Mutating a nanobody against a Streptomyces STAS domain-containing protein

The target was a STAS domain-containing protein from Streptomyces: MWLPSQLFEGVIPFTISTQYLDDTVLLMACGEIDRACEPVCDDVLASLPATLSSVVLDMQKVPFMDVTGLHFLCALHRHTTRHRIQLHTRGWRAQPRYVLDSALHLDLQGADLNIAVRAALDLL

The starting nanobody, numbered sequentially along its chain, was: QVQLQESGGGLVQAGGSLRLSCVASGRGYRLKDVVWFRQAPGKERKFVAAIDDVGTSYAESVKGRFTISRDNAKNTVHLQMNSLKPEDTAVYYCHSFDRSTREQYWGKGTQVTVSS

Folding the sequences together gives this model.
């Protein structure tokens, strides 16, 4: 049984677990995403084999993210696109969903970010 | 056409409480994904709290003081604001995302003023 999310989120650091099944990797993100999470995100990106067929990013356990989450999504989309890997995302919570929608609504710099967000929302 | 309406704002002394409500009207729209934001004069709009089918989340500055909840029978989302501080003074907006149509809805905001 989970502790109340408010208390639980205050003591558990952000993590991304990886599970490999054949040529697919499942990235399970857990916890709040902010600037302190950059090392975890960078390590995961560096660990992804270029030979994967697909990557699934699961955001079900991420109740909050700031712009760091957008940067991670953009970097992930860039890596998978470069190596012709299929990227799928799922489990977007309400606050992270708003961050994605805000990025689309704003005239943000960087076409890569806009494309990554559209892909995450299945708009492409 | 869907419209959101906030209510429950006002003037309150520091340490007091207010309960904000967000209701939706039009097209039979059911509030599911709701996010509260606030905007102080001259500042950017900031996240306060969110509720969805999985649970809730809160900005660090309001954890333990604010509680977001949904009353499905009344199609209403509430923000219970306790132990209010002058720093909580802002216009509060509710936002809802319709996952089926991918449309976003905003309320016009309700003013909360906390005097010292």
């Amino acid at each position: 049984m989970w502790l109340p999310s408010q208390l639980f989120e205050g003591v558990i650091p952000f993590t991304i677990s990886t599970q490999y099944l054949d040529d697919t990797v499942l990235l399970m993100a857990c916890g709040e995403i902010d600037r302190a999470c950059e090392p975890v995100c960078d390590d995961v990106l560096a660990s992804l084999p270029a030979t994967l067929s697909s990557v699934v990013l699961d955001m079900q356990k991420v109740p909050f993210m700031d712009v760091t989450g957008l940067h991670f999504l953009c970097a992930l989309h860039r890596h998978t696109t470069r190596h012709r890997i299929q990227l799928h995302t799922r489990g977007w919570r309400a606050q992270p969903r708003y961050v994605l929608d805000s990025a689309l609504h704003l005239d943000l710099q960087g076409a890569d970010l806009n494309i990554a967000v559209r892909a995450a929302l299945d708009l492409l | 056409q869907v419209q959101l309406q906030e209510s429950g704002g006002g003037l309150v002394q520091a340490g007091g409480s207010l309960r904000l409500s967000c209701v939706a009207s039009g097209r039979g729209y059911r509030l599911k994904d709701v996010v509260w934001f606030r905007q102080a004069p001259g500042k950017e709009r900031k996240f306060v709290a969110a509720i969805d089918d999985v649970g809730t989340s809160y900005a660090e500055s309001v954890k333990g003081r604010f509680t977001i909840s949904r009353d499905n029978a009344k199609n209403t989302v509430h923000l219970q604001m306790n132990s209010l501080k002058p720093e909580d003074t802002a216009v509060y907006y509710c936002h809802s995302f319709d996952r089926s149509t991918r449309e976003q809805y905003w309320g016009k905001g309700t003013q909360v003023t906390v005097s010292s």

Every structure and outcome here reflects a prediction of the interface, and none was measured in a laboratory.

The first mutant changed R to S at position 102, in CDR3, and predicted binding was weaker than for the starting design, the initial template. The arginine had rested against target L123, despite lying near the like-charged target R97. With serine, the nanobody could not be placed reliably, suggesting that the long side chain was worth more than relief from repulsion.

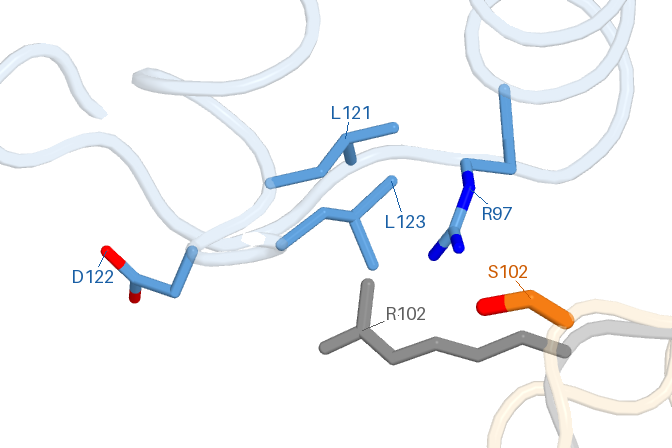
R to S at position 102, with the old side chain gray, the new one orange, and target R97, L121, D122 and L123 blue. The close-ups each come from a single predicted structure, whose polar contacts are dashed; the text goes by what most predictions agree on, which may be fewer bonds.

R to F at position 102 also underperformed in silico. Phenylalanine could in principle have covered target L123 without a charge conflict, but no dependable complex emerged. Hydrophobic bulk apparently could not replace arginine.

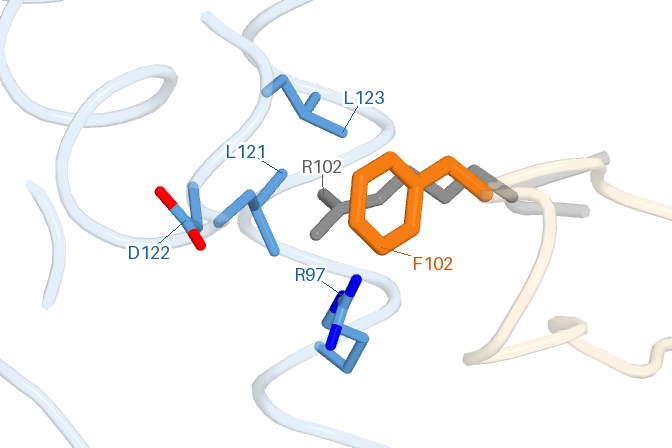
R to F at position 102, beside target R97 and L123.

V to I at position 35, in CDR1, was expected to help greatly, and this mutant became the template. Valine had touched target A94. Isoleucine, one carbon larger, kept that contact and also reached target Y98, probably filling a hydrophobic gap beside the helix bearing both residues.

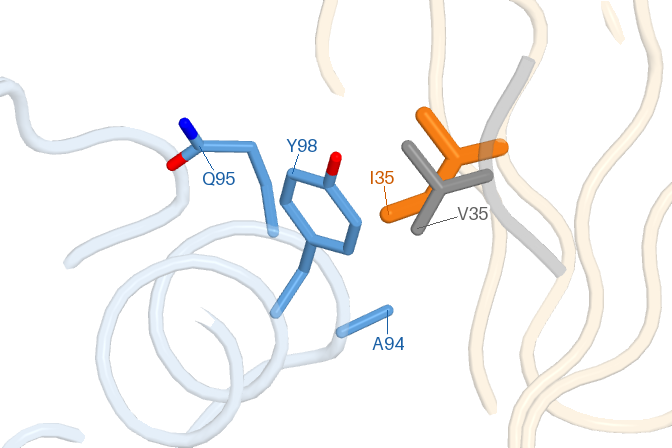
V to I at position 35, with target A94, Q95 and Y98.

D to I at position 33, also in CDR1, was predicted to be tolerated, with no real gain, so the template stayed. Both side chains lay against target A94, implying that this contact had little need for a charge.

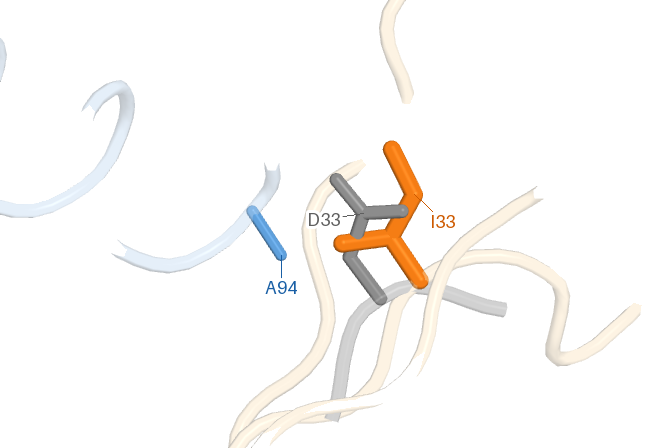
D to I at position 33, next to target A94.

The next mutant combined D to Y at position 33 with two CDR3 mutations, F to W at position 97 and R to K at position 99. Predicted binding was much weaker. Tyrosine lost the contact with target A94, while tryptophan kept target R97 but traded D101 for A94. Lysine only grazed target R97 and lacked arginine's hydrogen bond to the target W92 backbone. Any of these losses could have contributed.

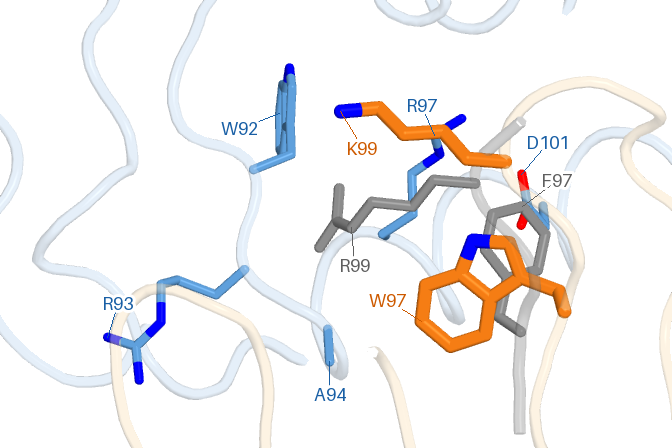
F to W at position 97 and R to K at position 99, with target W92, A94, R97 and D101.

Together, G to N at position 55, in CDR2, and R to I at position 102 were predicted to be very damaging. Glycine had only brushed target R93, and arginine had leaned on target L123. The mutant's placement was too uncertain to interpret, although the earlier replacements at position 102 made that mutation a suspect.

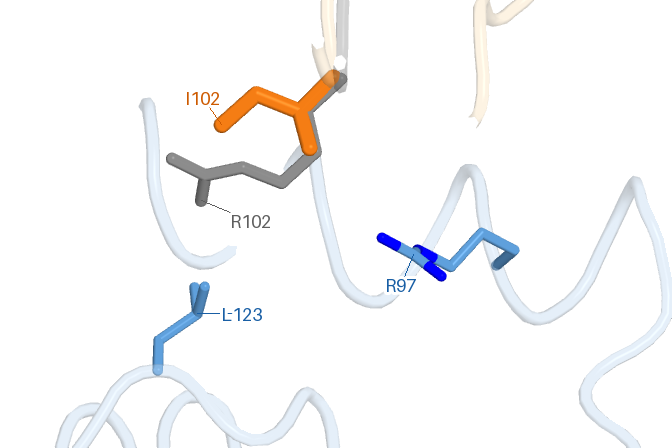
R to I at position 102, laid onto the template's pose near target R97 and L123.

D to N at position 52, in CDR2, with F to V at position 97, was expected to hurt badly. Aspartate had sat against target R93 and A94, forming a salt bridge with the former and a hydrogen bond to the latter's backbone. Phenylalanine had covered target R97 and D101. With both the charge and the ring gone, no credible binding arrangement remained.

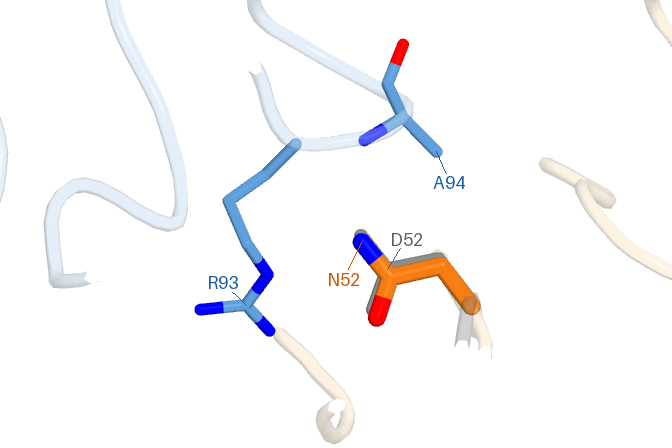
D to N at position 52, overlaid on the template's pose with target R93 and A94.

A mutant carrying D to N at position 33 and S to H at position 57, in CDR2, outperformed the template in silico and replaced it. Asparagine barely reached target A94. Histidine gave up serine's hydrogen bond to the target P63 backbone but stayed against that proline, and it also touched and hydrogen-bonded to target E32. Binder K63 meanwhile lost its salt bridge to that glutamate. The new contacts may have outweighed the losses, but neither mutation was tested alone.

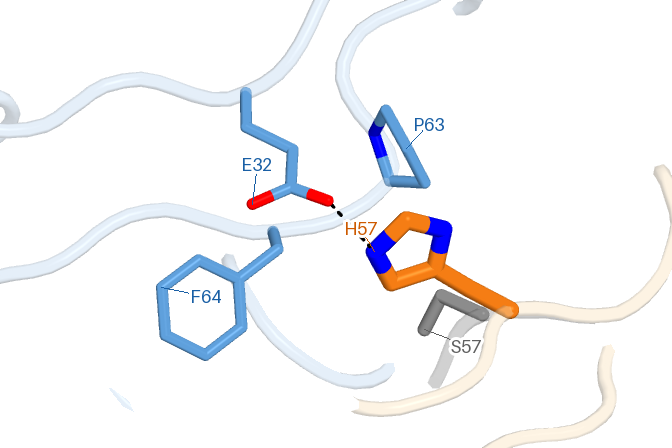
S to H at position 57, with target E32, P63 and F64.

H to I at position 95 and R to Y at position 99, both in CDR3, were jointly predicted to be harmful. Tyrosine lay against target R97 and hydrogen-bonded to the target backbone at W92, R93 and A94. Isoleucine, however, kept little of histidine's contact with target Y98, which binder Q104 now touched. Extra hydrogen bonds thus did not guarantee a better design.

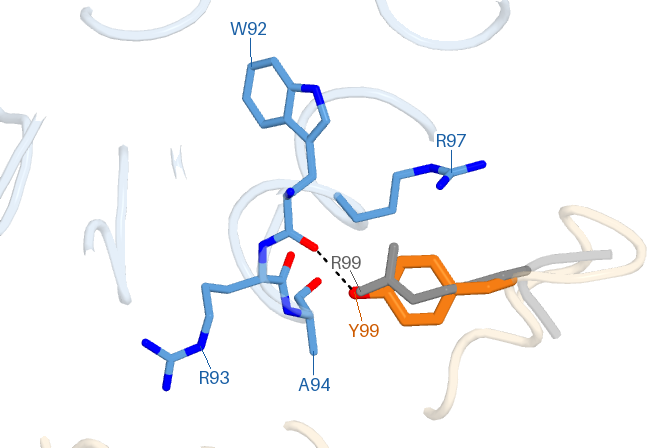
R to Y at position 99, alongside target W92, R93, A94 and R97.

With V to H at position 54, in CDR2, and R to K at position 102, predicted binding was weaker. Histidine met target R93 as valine had. Lysine lost the packing against target L123 and only skimmed target R97 and L121, hinting that positive charge alone could not reproduce arginine's role.

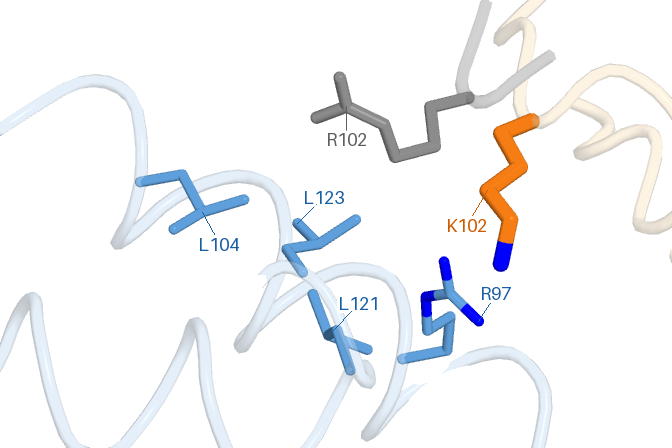
R to K at position 102, among target R97, L104, L121 and L123.

V to L at position 54, H to T at position 57 and S to R at position 100 were together predicted to be advantageous, and all were carried into a new template. Leucine extended the contact with target R93 to Q60 and G91. Threonine left target E32, kept P63 and added R93. Position 100, in CDR3, made no lasting contact before or after. Elsewhere, binder R99 gained a backbone hydrogen bond to target R97, and binder R102 settled against target D101 and L104. Broader packing plausibly explained the gain, though no single mutation could be credited.

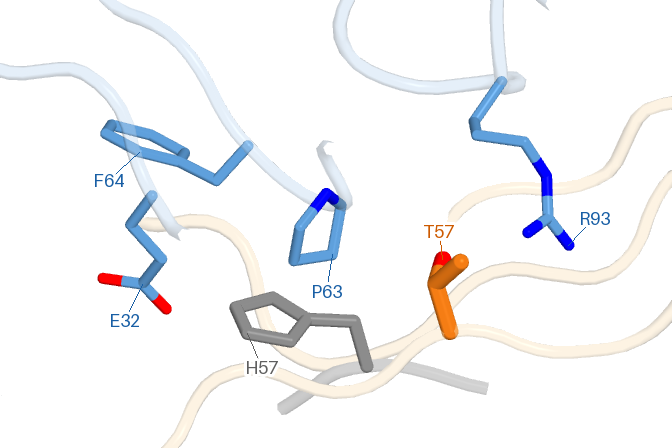
H to T at position 57, with target E32, P63, F64 and R93.

L to I at position 54 plus T to I at position 57 underperformed severely in silico. Leucine had fitted against target Q60, G91 and R93, and threonine against target P63 and R93. The mutant had no trustworthy placement, so contacts could not show whether the altered shape or the lost hydroxyl mattered more.

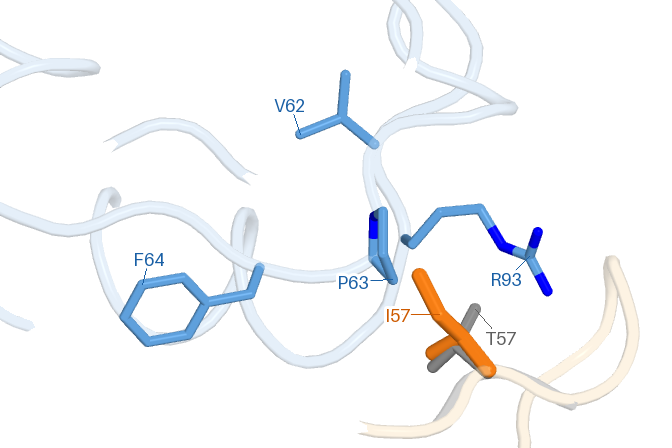
T to I at position 57, superimposed on the template's pose beside target V62, P63, F64 and R93.

Q to E at position 104, in CDR3, was predicted to be very harmful. Glutamine had lightly touched target Y98, D101, S102 and H105, whereas glutamate grazed only H105. Other contacts shifted too: binder I35 lost target Q95, binder F97 traded target A94 for D101, and binder R99 lost its backbone hydrogen bond to target R97. Repulsion from the acidic target D101 was a likely cause.

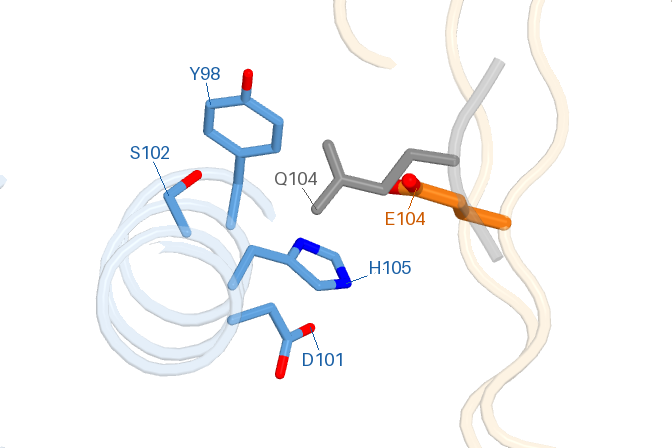
Q to E at position 104, facing target Y98, D101, S102 and H105.

Y to D at position 58, in CDR2, and R to A at position 99 made predicted binding far weaker. Tyrosine had brushed target E32 and P63, while aspartate brushed only the similarly charged E32. Alanine lost arginine's hydrogen bonds with target W92 and R97 and held no stable contact. Packing along the helix also rearranged, and a new hydrogen bond from binder R45 to target Y98 evidently did not compensate.

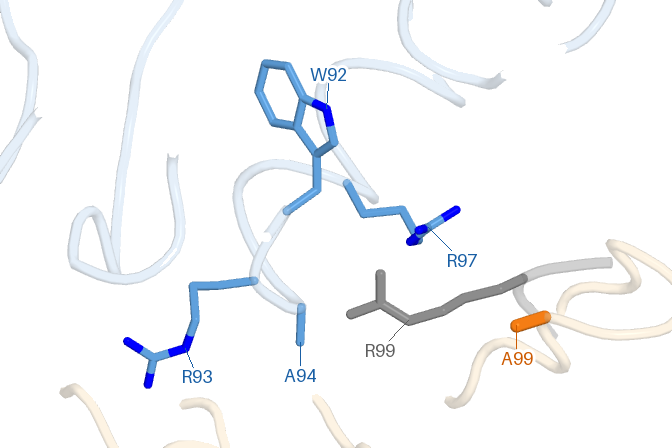
R to A at position 99, with target W92, R93, A94 and R97.

Combining I to F at position 35, D to Y at position 52 and L to I at position 54 was expected to hurt greatly. The old residues had spanned the target's helix at A94, Q95 and Y98 and its loops at Q60, G91 and R93. No reliable complex formed in the prediction. Crowding by the new rings and loss of the salt bridge were both possible causes.

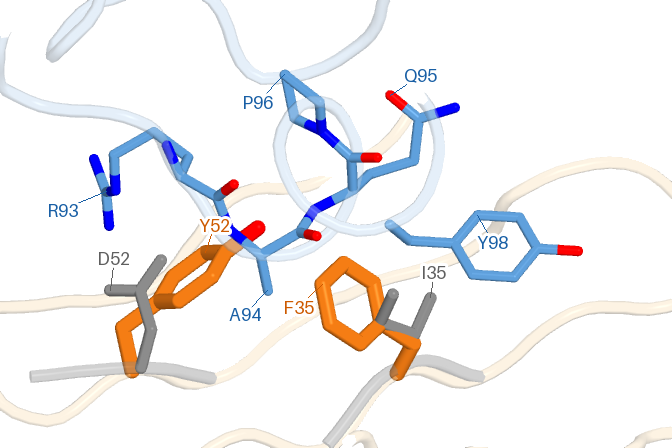
D to Y at position 52 and I to F at position 35, laid onto the template's pose near target R93, A94, Q95 and Y98.

On its own, D to N at position 52 was predicted to be highly damaging. Asparagine is close to aspartate in size and can still hydrogen-bond, yet the nanobody's placement became uncertain. This pointed to the negative charge, and its salt bridge with target R93, as a key support of the interface.

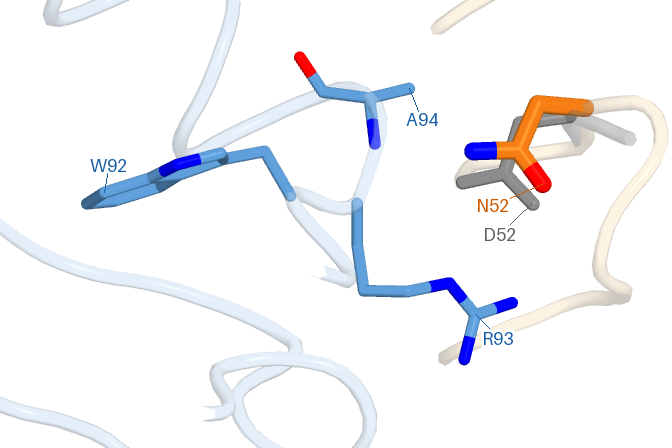
D to N at position 52, overlaid on the template's pose with target W92, R93 and A94.

The best design overall carried D to N at position 33, V to I at position 35, V to L at position 54, S to T at position 57 and S to R at position 100. It far outperformed the start in silico, with a confidently predicted interface. Its sequence was: QVQLQESGGGLVQAGGSLRLSCVASGRGYRLKNVIWFRQAPGKERKFVAAIDDLGTTYAESVKGRFTISRDNAKNTVHLQMNSLKPEDTAVYYCHSFDRRTREQYWGKGTQVTVSS

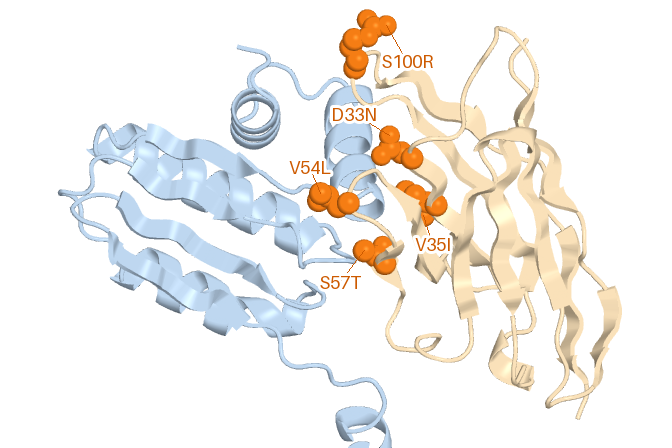
The whole final complex, with the target pale blue, the binder pale orange, and side chains that differ from the start as orange spheres.

Against this target, the predictions favored an aspartate at binder position 52, paired with target R93, and close packing on the neighboring helix. Isoleucine at position 35 gave the clearest single gain, joining binder F37, H95 and W106 around target Y98. Binder F47 covered target F64 and Q95, and binder F97 covered target A94 and R97. Arginine was preferred at position 102 and, judging from combined mutations, at position 99. Leucine at 54 and a polar residue such as threonine at 57 appeared to suit the target's loops, again only in combinations, while position 33 accepted some variety. The predictions disfavored neutralizing position 52, replacing arginine at 99 or 102, and placing an acid at position 104, near target D101.